The binder covered a broad surface of a SAM-dependent methyltransferase from Betaproteobacteria. It laid its own strands alongside two of the target's, rested helices on the adjoining, largely hydrophobic face, and reached the surrounding loops. All structures here, and every gain, loss or tie in binding, were computed rather than measured.

Target sequence: MKLSAVPGITAMQADLEGDEWPLAGRMFDGIIVTNYLWRPRLPDVLAMLAPGGVLIYETFMLGNEAYGKPSSPDFLLRPGELREVAQAAGLREIAFEEGYTASPKPAMRQAICAARE

Starting binder sequence: MEEEEFEKEVMKYIKKKARELEKKFKKVLEGEDEEEVEEIARLLKDLAKMFKRLGLKPPIRLIFIFDLENGWKNKDKPGEPIILEAEIEIEEEE

Structure prediction before any mutation:
């Protein structure tokens, strides 16, 4: 049984860095982002959060270049960046963490959990 | 304040389950199939129930954006995040 045969579930690989936003007009109660960062599209991602919805966003931050990839500043969060982005979008911060993590591999990571009221 | 701690615990659980989902989804993409697909479906339902506990009303609409290849931006080949969408009904009792 393929995943696409499960009712209500779809999976696709998409270009989230292109000129066209493939998720335009979509709204979600829960948005979970892992290891994806394209800063010009951060507002589009947060705009998909429905009223009452919850965002969990975690990816690599500055300092990760000492441990591996991603190593380019274009793909590394700055200290506090997700906190600032969530605040600018009007979200309520539930939790925030950043810094060195040893597991599963040494890395510098940042994560936020926020809700739209 | 207990509500705030509850939210943090629920979010910690959601994050843990999202990591499990990501690992199983990677296996499905590599060709491992029926058992992993069923577990993905169960994890998504569990996650939807947690969002319901946070006050969201079914159907629960979830989107996961996973970038499974962290270094793809430094290469000439495509490396695009995977989007997993789920709209999950949670049956009401009676």
């Amino acid at each position: 049984m393929k995943l696409s045969a499960v009712p209500g579930i779809t999976a696709m690989q998409a270009d989230l860095e292109g000129d066209e936003w493939p998720l335009a007009g979509r709204m979600f109660d829960g948005i979970i982002v892992t290891n994806y960062l394209w800063r010009p599209r951060l507002p589009d991602v947060l705009a998909m959060l429905a009223p009452g919805g919850v965002l969990i966003y975690e990816t690599f931050m500055l300092g990760n270049e000492a441990y591996g990839k991603p190593s380019s500043p274009d793909f590394l969060l700055r200290p506090g960046e997700l906190r600032e982005v969530a605040q600018a979008a009007g979200l309520r911060e539930i939790a925030f963490e950043e810094g060195y993590t040893a597991s599963p591999k040494p890395a510098m990571r940042q994560a936020i959990c926020a809700a739209r009221e | 304040m207990e509500e705030e701690e509850f939210e943090k615990e629920v979010m910690k659980y959601i994050k843990k389950k999202a990591r499990e989902l990501e690992k199983k989804f990677k296996k499905v993409l590599e060709g491992e199939d029926e058992e992993e697909v069923e577990e993905i479906a169960r994890l998504l339902k569990d996650l939807a129930k947690m969002f319901k506990r946070l006050g969201l009303k079914p159907p629960i609409r979830l989107i996961f954006i996973f970038d499974l290849e962290n270094g793809w931006k430094n290469k000439d080949k495509p490396g695009e995040p995977i989007i997993l969408e789920a709209e999950i009904e949670i049956e009401e009792e009676e």

Each step mutated the current lead, the best binder so far, and was compared with it. Mutated residues always belong to the binder, and their partners to the target.

## Step 1: both strands

The mutations were R61→L, N70→Q, N74→S and I83→M. R61 had formed a salt bridge with target D29, and I83 had rested against target M12, A14, L16 and L23. It would seem from the prediction that the set lowered affinity, so it was dropped. L61 kept its backbone hydrogen bonds but could not pair with the aspartate's charge, and M83 lost A14. Either change may have contributed.

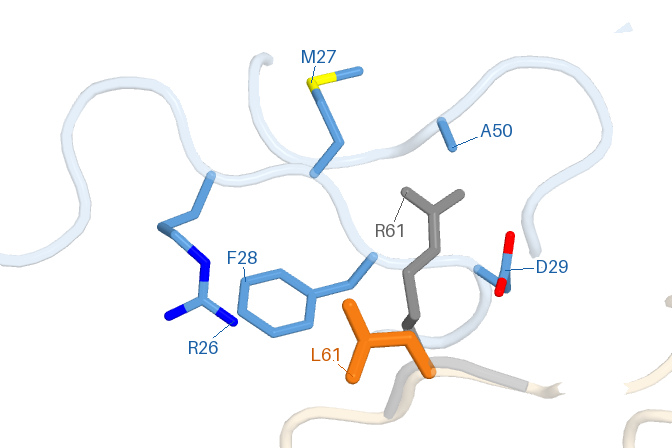
R61→L near target R26, F28 and D29, with the old side chain gray, the new one orange and target residues blue. Here and below, any dashes link polar atoms that lie close in one sampled model; the description keeps to bonds found in a majority of the models.

## Step 2: helices 2 and 3

E34→S, L54→I and N70→D came next. Only E34 had much contact, hydrogen-bonding to the backbone of target M1. The mutant was predicted to match the current lead, which stayed in place. S34 merely grazed M1, suggesting that this bond to the target's terminus was worth little.

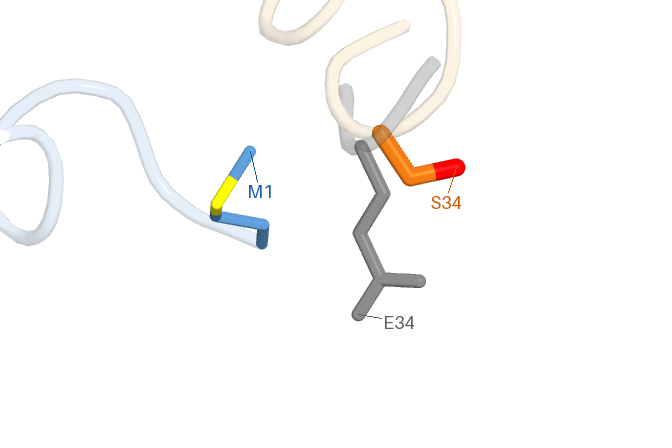
E34→S beside target M1.

## Step 3: along the strands

This step combined F64→I, D67→N and L84→I. The old residues had touched target I32, T34 through Y36, and A11, respectively. The resulting binder was modelled to grip the target more firmly and became the current lead. N67 kept the backbone pairing with T34 and added a hydrogen bond to the N35 backbone, while binder E22 gained one to target T34. Those bonds may have helped, as may the strand-forming preference of isoleucine, but no mutation was tested alone.

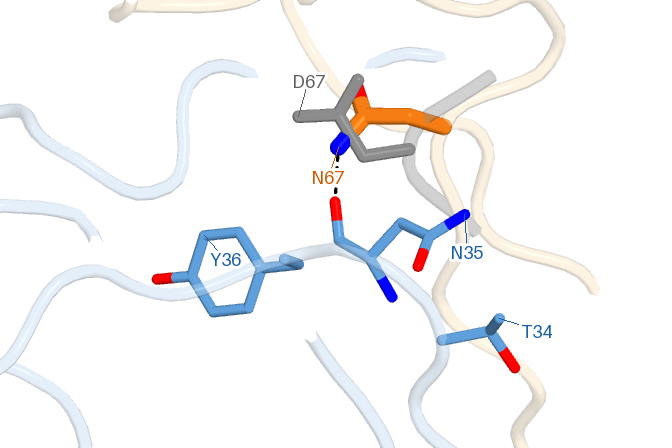
D67→N beside target T34, N35 and Y36.

## Step 4: helix 2, the long loop and strand 2

The mutations were V37→R, K77→L and I83→E. V37 had touched target L3, K77 had paired with target E17, and I83 had lain against target M12 and L16. On this prediction, the trio would weaken binding, and it was set aside. L77 lost the salt bridge, and E83 retained only its backbone pairing. A carboxylate was probably a poor fit among those nonpolar side chains.

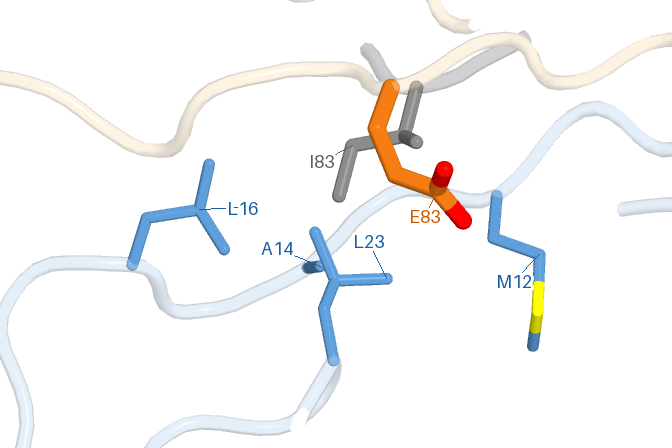
I83→E near target M12, A14, L16 and L23.

## Step 5: two charged residues

R19→E, L54→M and D76→Y were tried together. R19 had paired with target E58 while lying near the like-charged R109, L54 had touched target V54, and D76 had bonded to target K69, S71 and S72. In the computational screen, binding was unchanged and the current lead was retained. M54 still met V54, but E19 and Y76 had no lasting partners. Those polar contacts seemed dispensable here, although a new backbone bond from binder G79 to target L16 may have compensated.

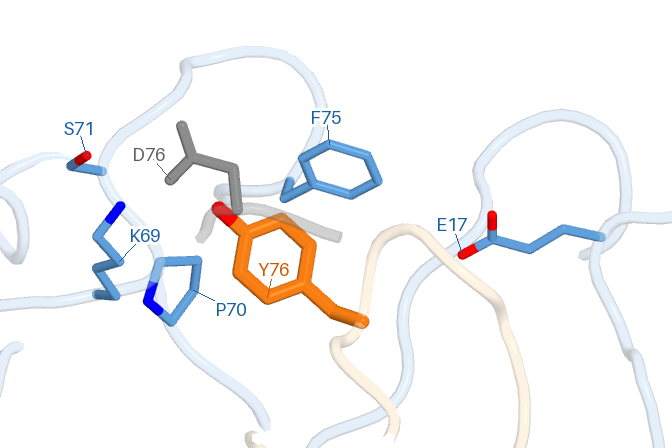
D76→Y near target K69, P70, S71 and F75, with the old binder overlaid on the new pose.

## Step 6: over the target's sheet

This step made F51→W, L62→I and A86→K. F51 had covered target G30, I32 and V54, L62 had touched G30, and A86 had skimmed target G8 and I9. Predicted affinity appeared to fall, and the set was discarded. W51 and K86 both added hydrogen bonds to the target's backbone, but binder E22 lost target T34. The larger ring may have disturbed the seating of the helices.

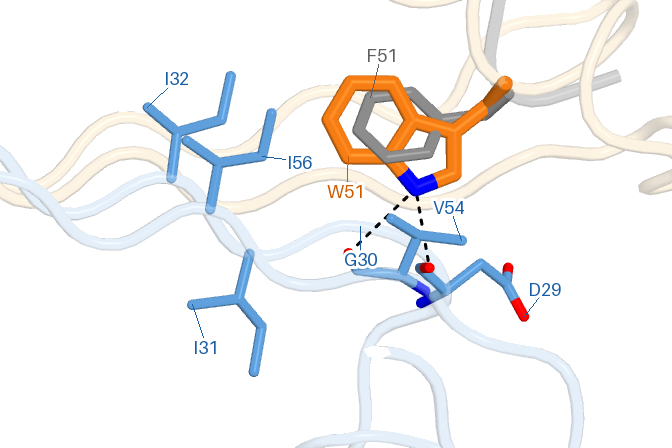
F51→W near target G30, I32, V54 and I56.

## Step 7: helix 1 and the start of strand 1

The mutations were E22→Q, P59→K and I63→L. E22 had hydrogen-bonded to target T34, P59 had brushed target D29, and I63 had nestled against target L23, F28 and I31. This binder underperformed the current lead in the prediction and was not kept. L63 held those partners and reached M48, but Q22 let go of T34. That loss, or replacing a rigid proline and a strand-favoring isoleucine, could explain the decline.

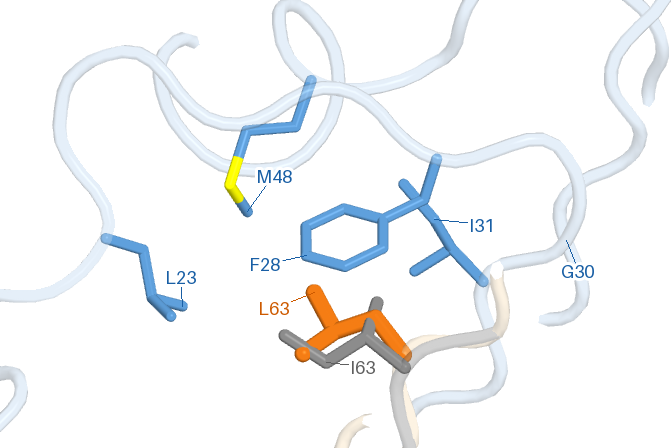
I63→L among target L23, F28, I31 and M48.

## Step 8: exchanging aromatics

R19→Y, L62→S, F66→Y and W72→V went in together. Besides R19's salt bridge, L62 had touched target G30, F66 target T34, and W72 target F60, K69 and P70. They yielded a binder expected to hold the target far less firmly, and were rejected. Y19 shifted to target P104, V72 lost contact, and binder E22 lost its bond to T34. S62 and Y66 kept their partners, but their hydroxyls may have unsettled the binder's hydrophobic packing.

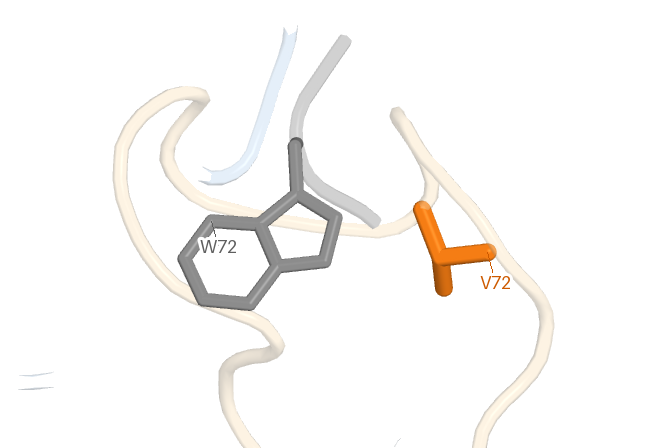
W72→V, with the old binder overlaid on the new pose and no target residue close enough to draw.

## Step 9: helix 2 and its flanking loops

The set was E32→D, A41→I, L56→A and P59→G. E32 had touched target K2 and L56 target D29 and G52, while A41 and P59 had made only glancing contacts. By this prediction, binding would be weaker, so the current lead stood. I41 reached target V6, but A56 scarcely met its old partners. Alanine and glycine probably left that loop less well packed and more flexible.

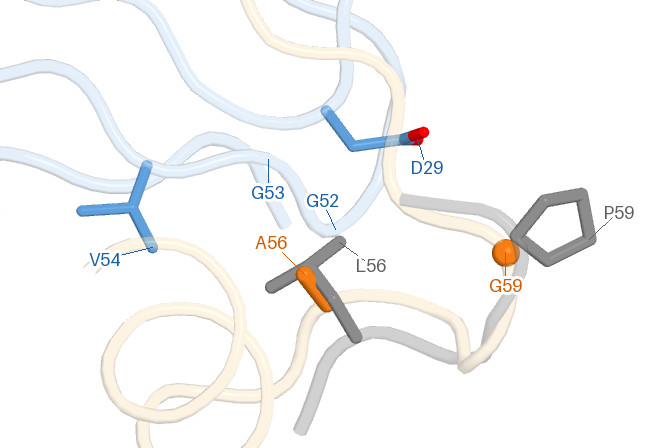
L56→A and P59→G near target D29, G52, G53 and V54.

## Step 10: scattered positions

R19→K, A41→L, I60→R and D76→Y followed. R19 and D76 had held their polar contacts with target E58 and the K69–S72 loop, whereas A41 and I60 had been marginal. The screen predicted weaker binding, and none was carried forward. K19 lost the salt bridge and Y76 left the loop, while L41 reached target V6 and R60 bonded through its backbone to target D29. Step 5 had tolerated similar losses, so the contacts gave no clear explanation.

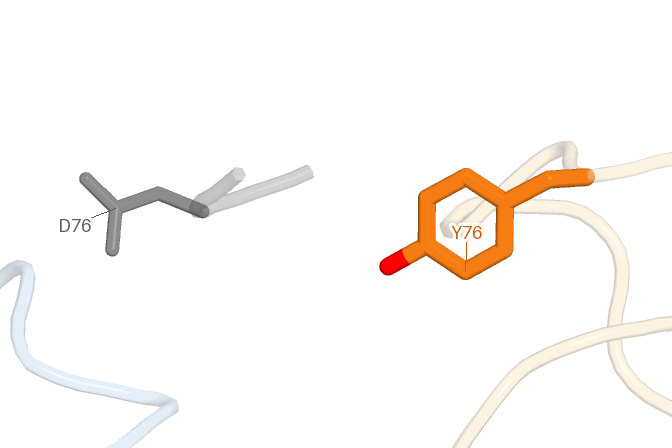
D76→Y, with the old binder overlaid on the new pose and no target residue near enough to show.

## Step 11: four polar positions

The mutations were R19→M, N67→L, D76→F and E87→K. Alongside the contacts of R19 and D76, N67 had bonded to the backbone of target T34 and N35, and E87 to that of target G8. Computed affinity seemed lower, and the set was abandoned. M19 lost contact and F76 moved to target Q13. K87 kept its bond, but L67 lost both of its own and leaned on target Y36, suggesting that the end of the strand pairing had frayed.

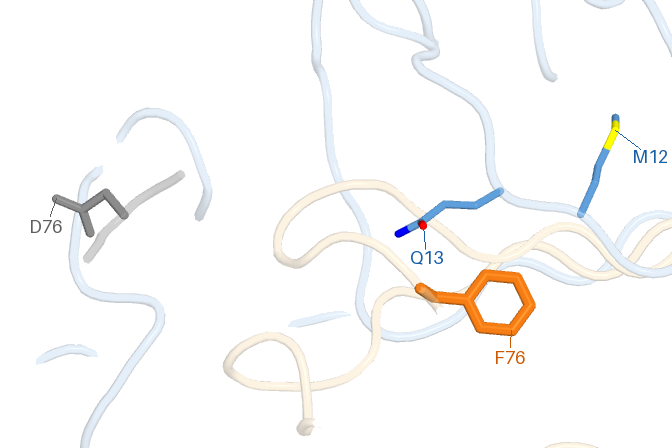
D76→F near target M12 and Q13, with the old binder overlaid on the new pose.

## Step 12: strand 1 and the helix 3 region

This step joined I63→K, W72→Q and D76→N. I63 had sat among target L23, F28 and I31, while W72 and D76 had engaged the target loop around P70. The mutant was predicted to fall short of the current lead and was dropped. Q72 and N76 both disengaged. K63 kept its backbone pairing but lost L23 and I31, and placing a charge in that hydrophobic site was a likely cost.

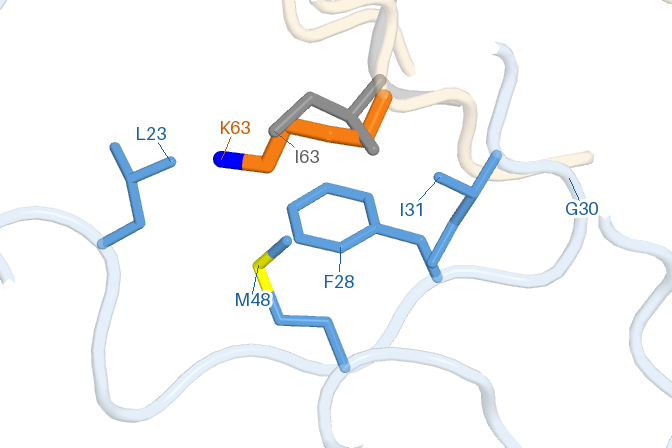
I63→K among target L23, F28, I31 and M48.

## Step 13: the rim

E7→D, P59→A and E85→Q were combined. E7 and P59 had lightly touched target I94 and D29, respectively, and E85 had formed a salt bridge with target R26. The resulting binder had a looser predicted grip and was not adopted. D7 settled against I94, and Q85 reduced the charge pair to a hydrogen bond. That may have mattered, though this was also the third unfavorable set to remove P59.

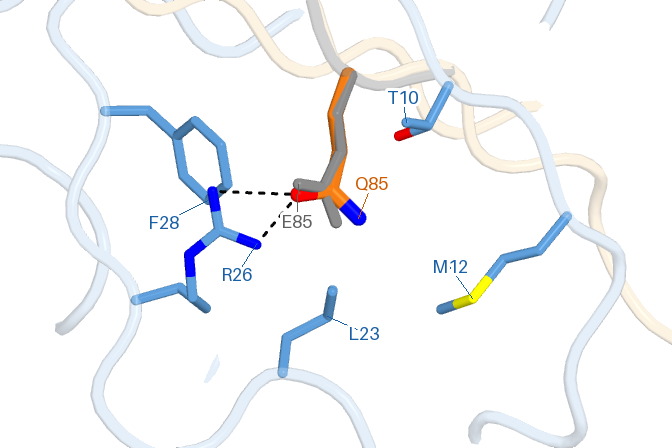
E85→Q near target T10, R26 and F28.

## Step 14: helices and loops

The mutations were M11→F, A41→V, L56→V and K77→T. M11 had lain across target A95–E97 and A111–C113, A41 had skimmed target V6 and I9, L56 had touched target D29 and G52, and K77 had paired with target E17. On this prediction, they would strengthen binding, and the mutant became the current lead. F11 reached target I56, V41 settled onto V6 and I9, and V56 met target G53 and V54. Better nonpolar packing plausibly outweighed the salt bridge that T77 gave up, though the credit could not be divided.

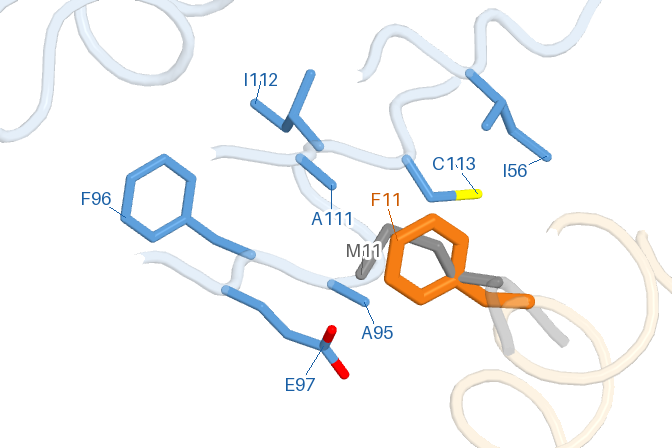
M11→F against target I56, A95, E97, A111 and C113.

## Step 15: helices 1 and 3, and strand 2

K15→R, W72→D and I82→N came next. K15 had paired with target E97, W72 had touched target N35, F60, K69 and P70, and I82 had rested on target Q13. The screen predicted no real change, so the current lead remained. R15 bridged both target E58 and E97, N82 hydrogen-bonded to Q13, and D72 lost contact. Either the gains offset that loss or the tryptophan contributed little.

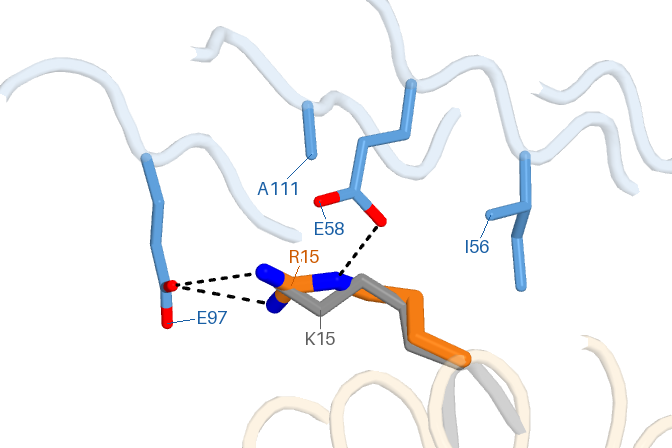
K15→R near target E58, E97 and A111.

## Step 16: strand 1 through the long loop

This step made I65→V, K73→N and E80→L. I65 had touched target L16, K73 had grazed target K69, and E80 had bonded through its backbone to target Q13. Predicted affinity seemed to stay where it was, and the set was not kept. V65 no longer reached L16, but it and L80 preserved their backbone bonds, which probably mattered more.

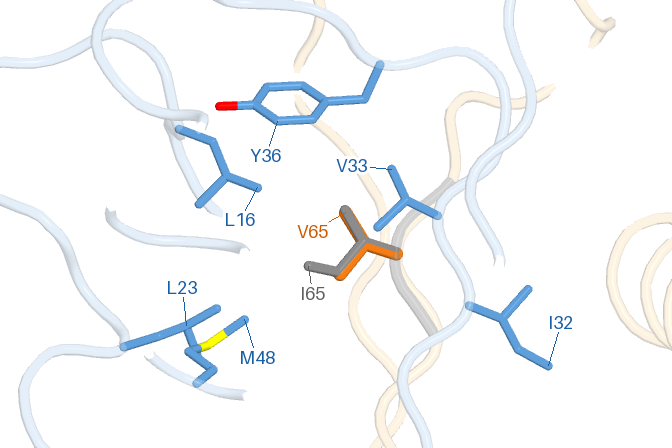
I65→V near target L16, I32, V33 and Y36.

## Step 17: shorter and more polar side chains

The set was R19→V, L44→S, F66→Q and D76→N. R19 had paired with target E58, L44 had covered target I9, F66 had touched target T34, and D76 had bonded to target S71 and S72. This binder was predicted to trail the current lead by a wide margin and was rejected. N76 kept those bonds, but V19 disengaged, S44 hardly reached I9, and binder E22 lost T34. Polar residues at 44 and 66 may have undermined hydrophobic packing, and both large declines involved replacing F66.

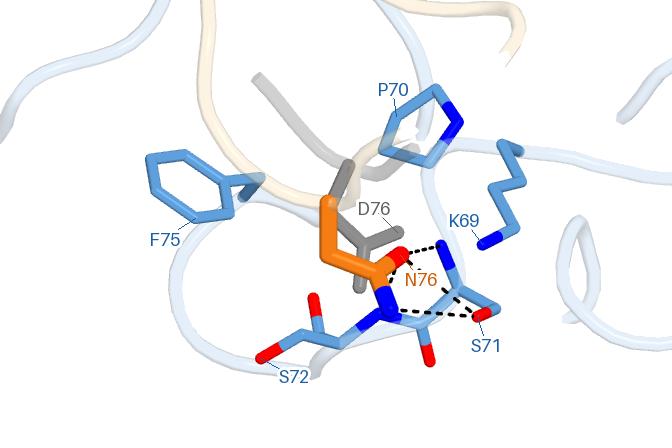
D76→N beside target S71, S72 and F75.

## Step 18: helix 2, strand 1 and the long loop

L54→I, I64→D and K75→F were tried together. The old residues had touched target V54, I32 and, faintly, K69, respectively. They yielded a binder modelled to grip just as firmly, leaving the current lead in place. I54 added target I94, and binder K15 and R19 gained bonds to target E58 and T34. D64 still lay against the nonpolar I32, a mismatch those gains may have masked.

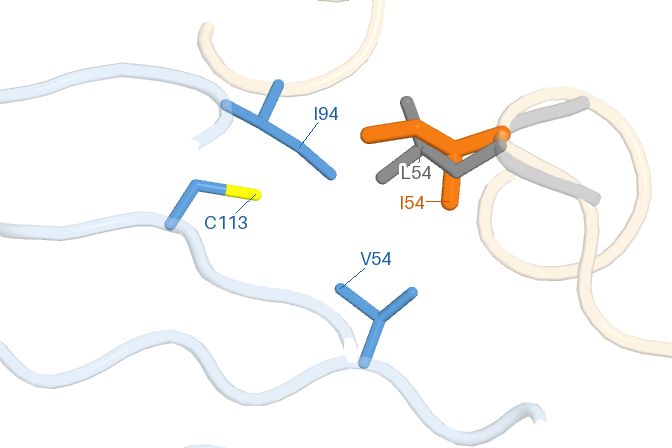
L54→I near target V54, I94 and C113.

## Step 19: around the periphery

The mutations were R19→K, E34→S, N67→S and E80→L. The old residues had contacted target E58, M1, T34 and N35, and Q13 through D15, respectively. By this prediction, binding would be no different, and the current lead was retained. K19 kept the salt bridge, S34 bonded to the M1 backbone, and S67 and L80 preserved the existing hydrogen bonds, which likely explained the tie.

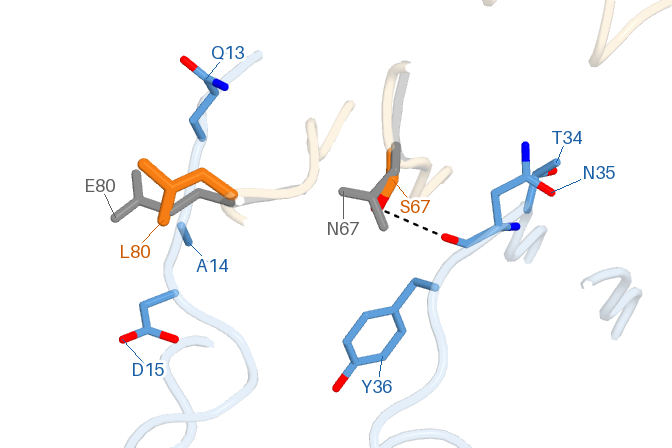
E80→L and N67→S near target Q13–D15 and T34–Y36.

## What the predictions favored

The best design came from step 14. It carried F64→I, D67→N, L84→I, M11→F, A41→V, L56→V and K77→T, and was predicted to bind better than the starting binder, with a confidently modelled interface.

Final binder sequence: MEEEEFEKEVFKYIKKKARELEKKFKKVLEGEDEEEVEEIVRLLKDLAKMFKRLGVKPPIRLIIIFNLENGWKNKDTPGEPIIIEAEIEIEEEE

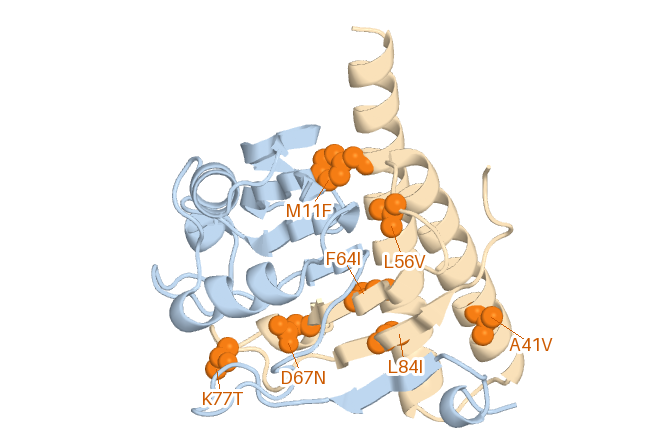
The final complex, with the target pale blue, the binder pale orange and side chains that differ from the start as orange spheres.

The predictions favored a binder anchored by backbone pairing, with its residues 61–67 along target D29–T34 and 81–87 along target G8–A14. Isoleucine suited binder positions 63 and 83, which faced the hydrophobic patch around target L16, L23 and F28. A small polar residue, asparagine or serine, suited 67.

On the helices, the favored designs placed phenylalanine at 11 against target I56, A111 and C113, and at 51 over target I32 and V54. They had valine at 41 and leucine at 44 against target I9, with another valine in the loop at 56. At the rim, they kept binder E22 bonded to target T34, R61 paired with target D29, and E85 with target R26.

Binder positions 34, 54 and 80 tolerated substitution, and the contacts of R19, W72 and D76 could each be lost in a set that tied. The predictions argued against charge at 63 or 83, a polar residue at 44, and replacing P59, L62 or F66. Since every mutation came in a group, these preferences remained inferences.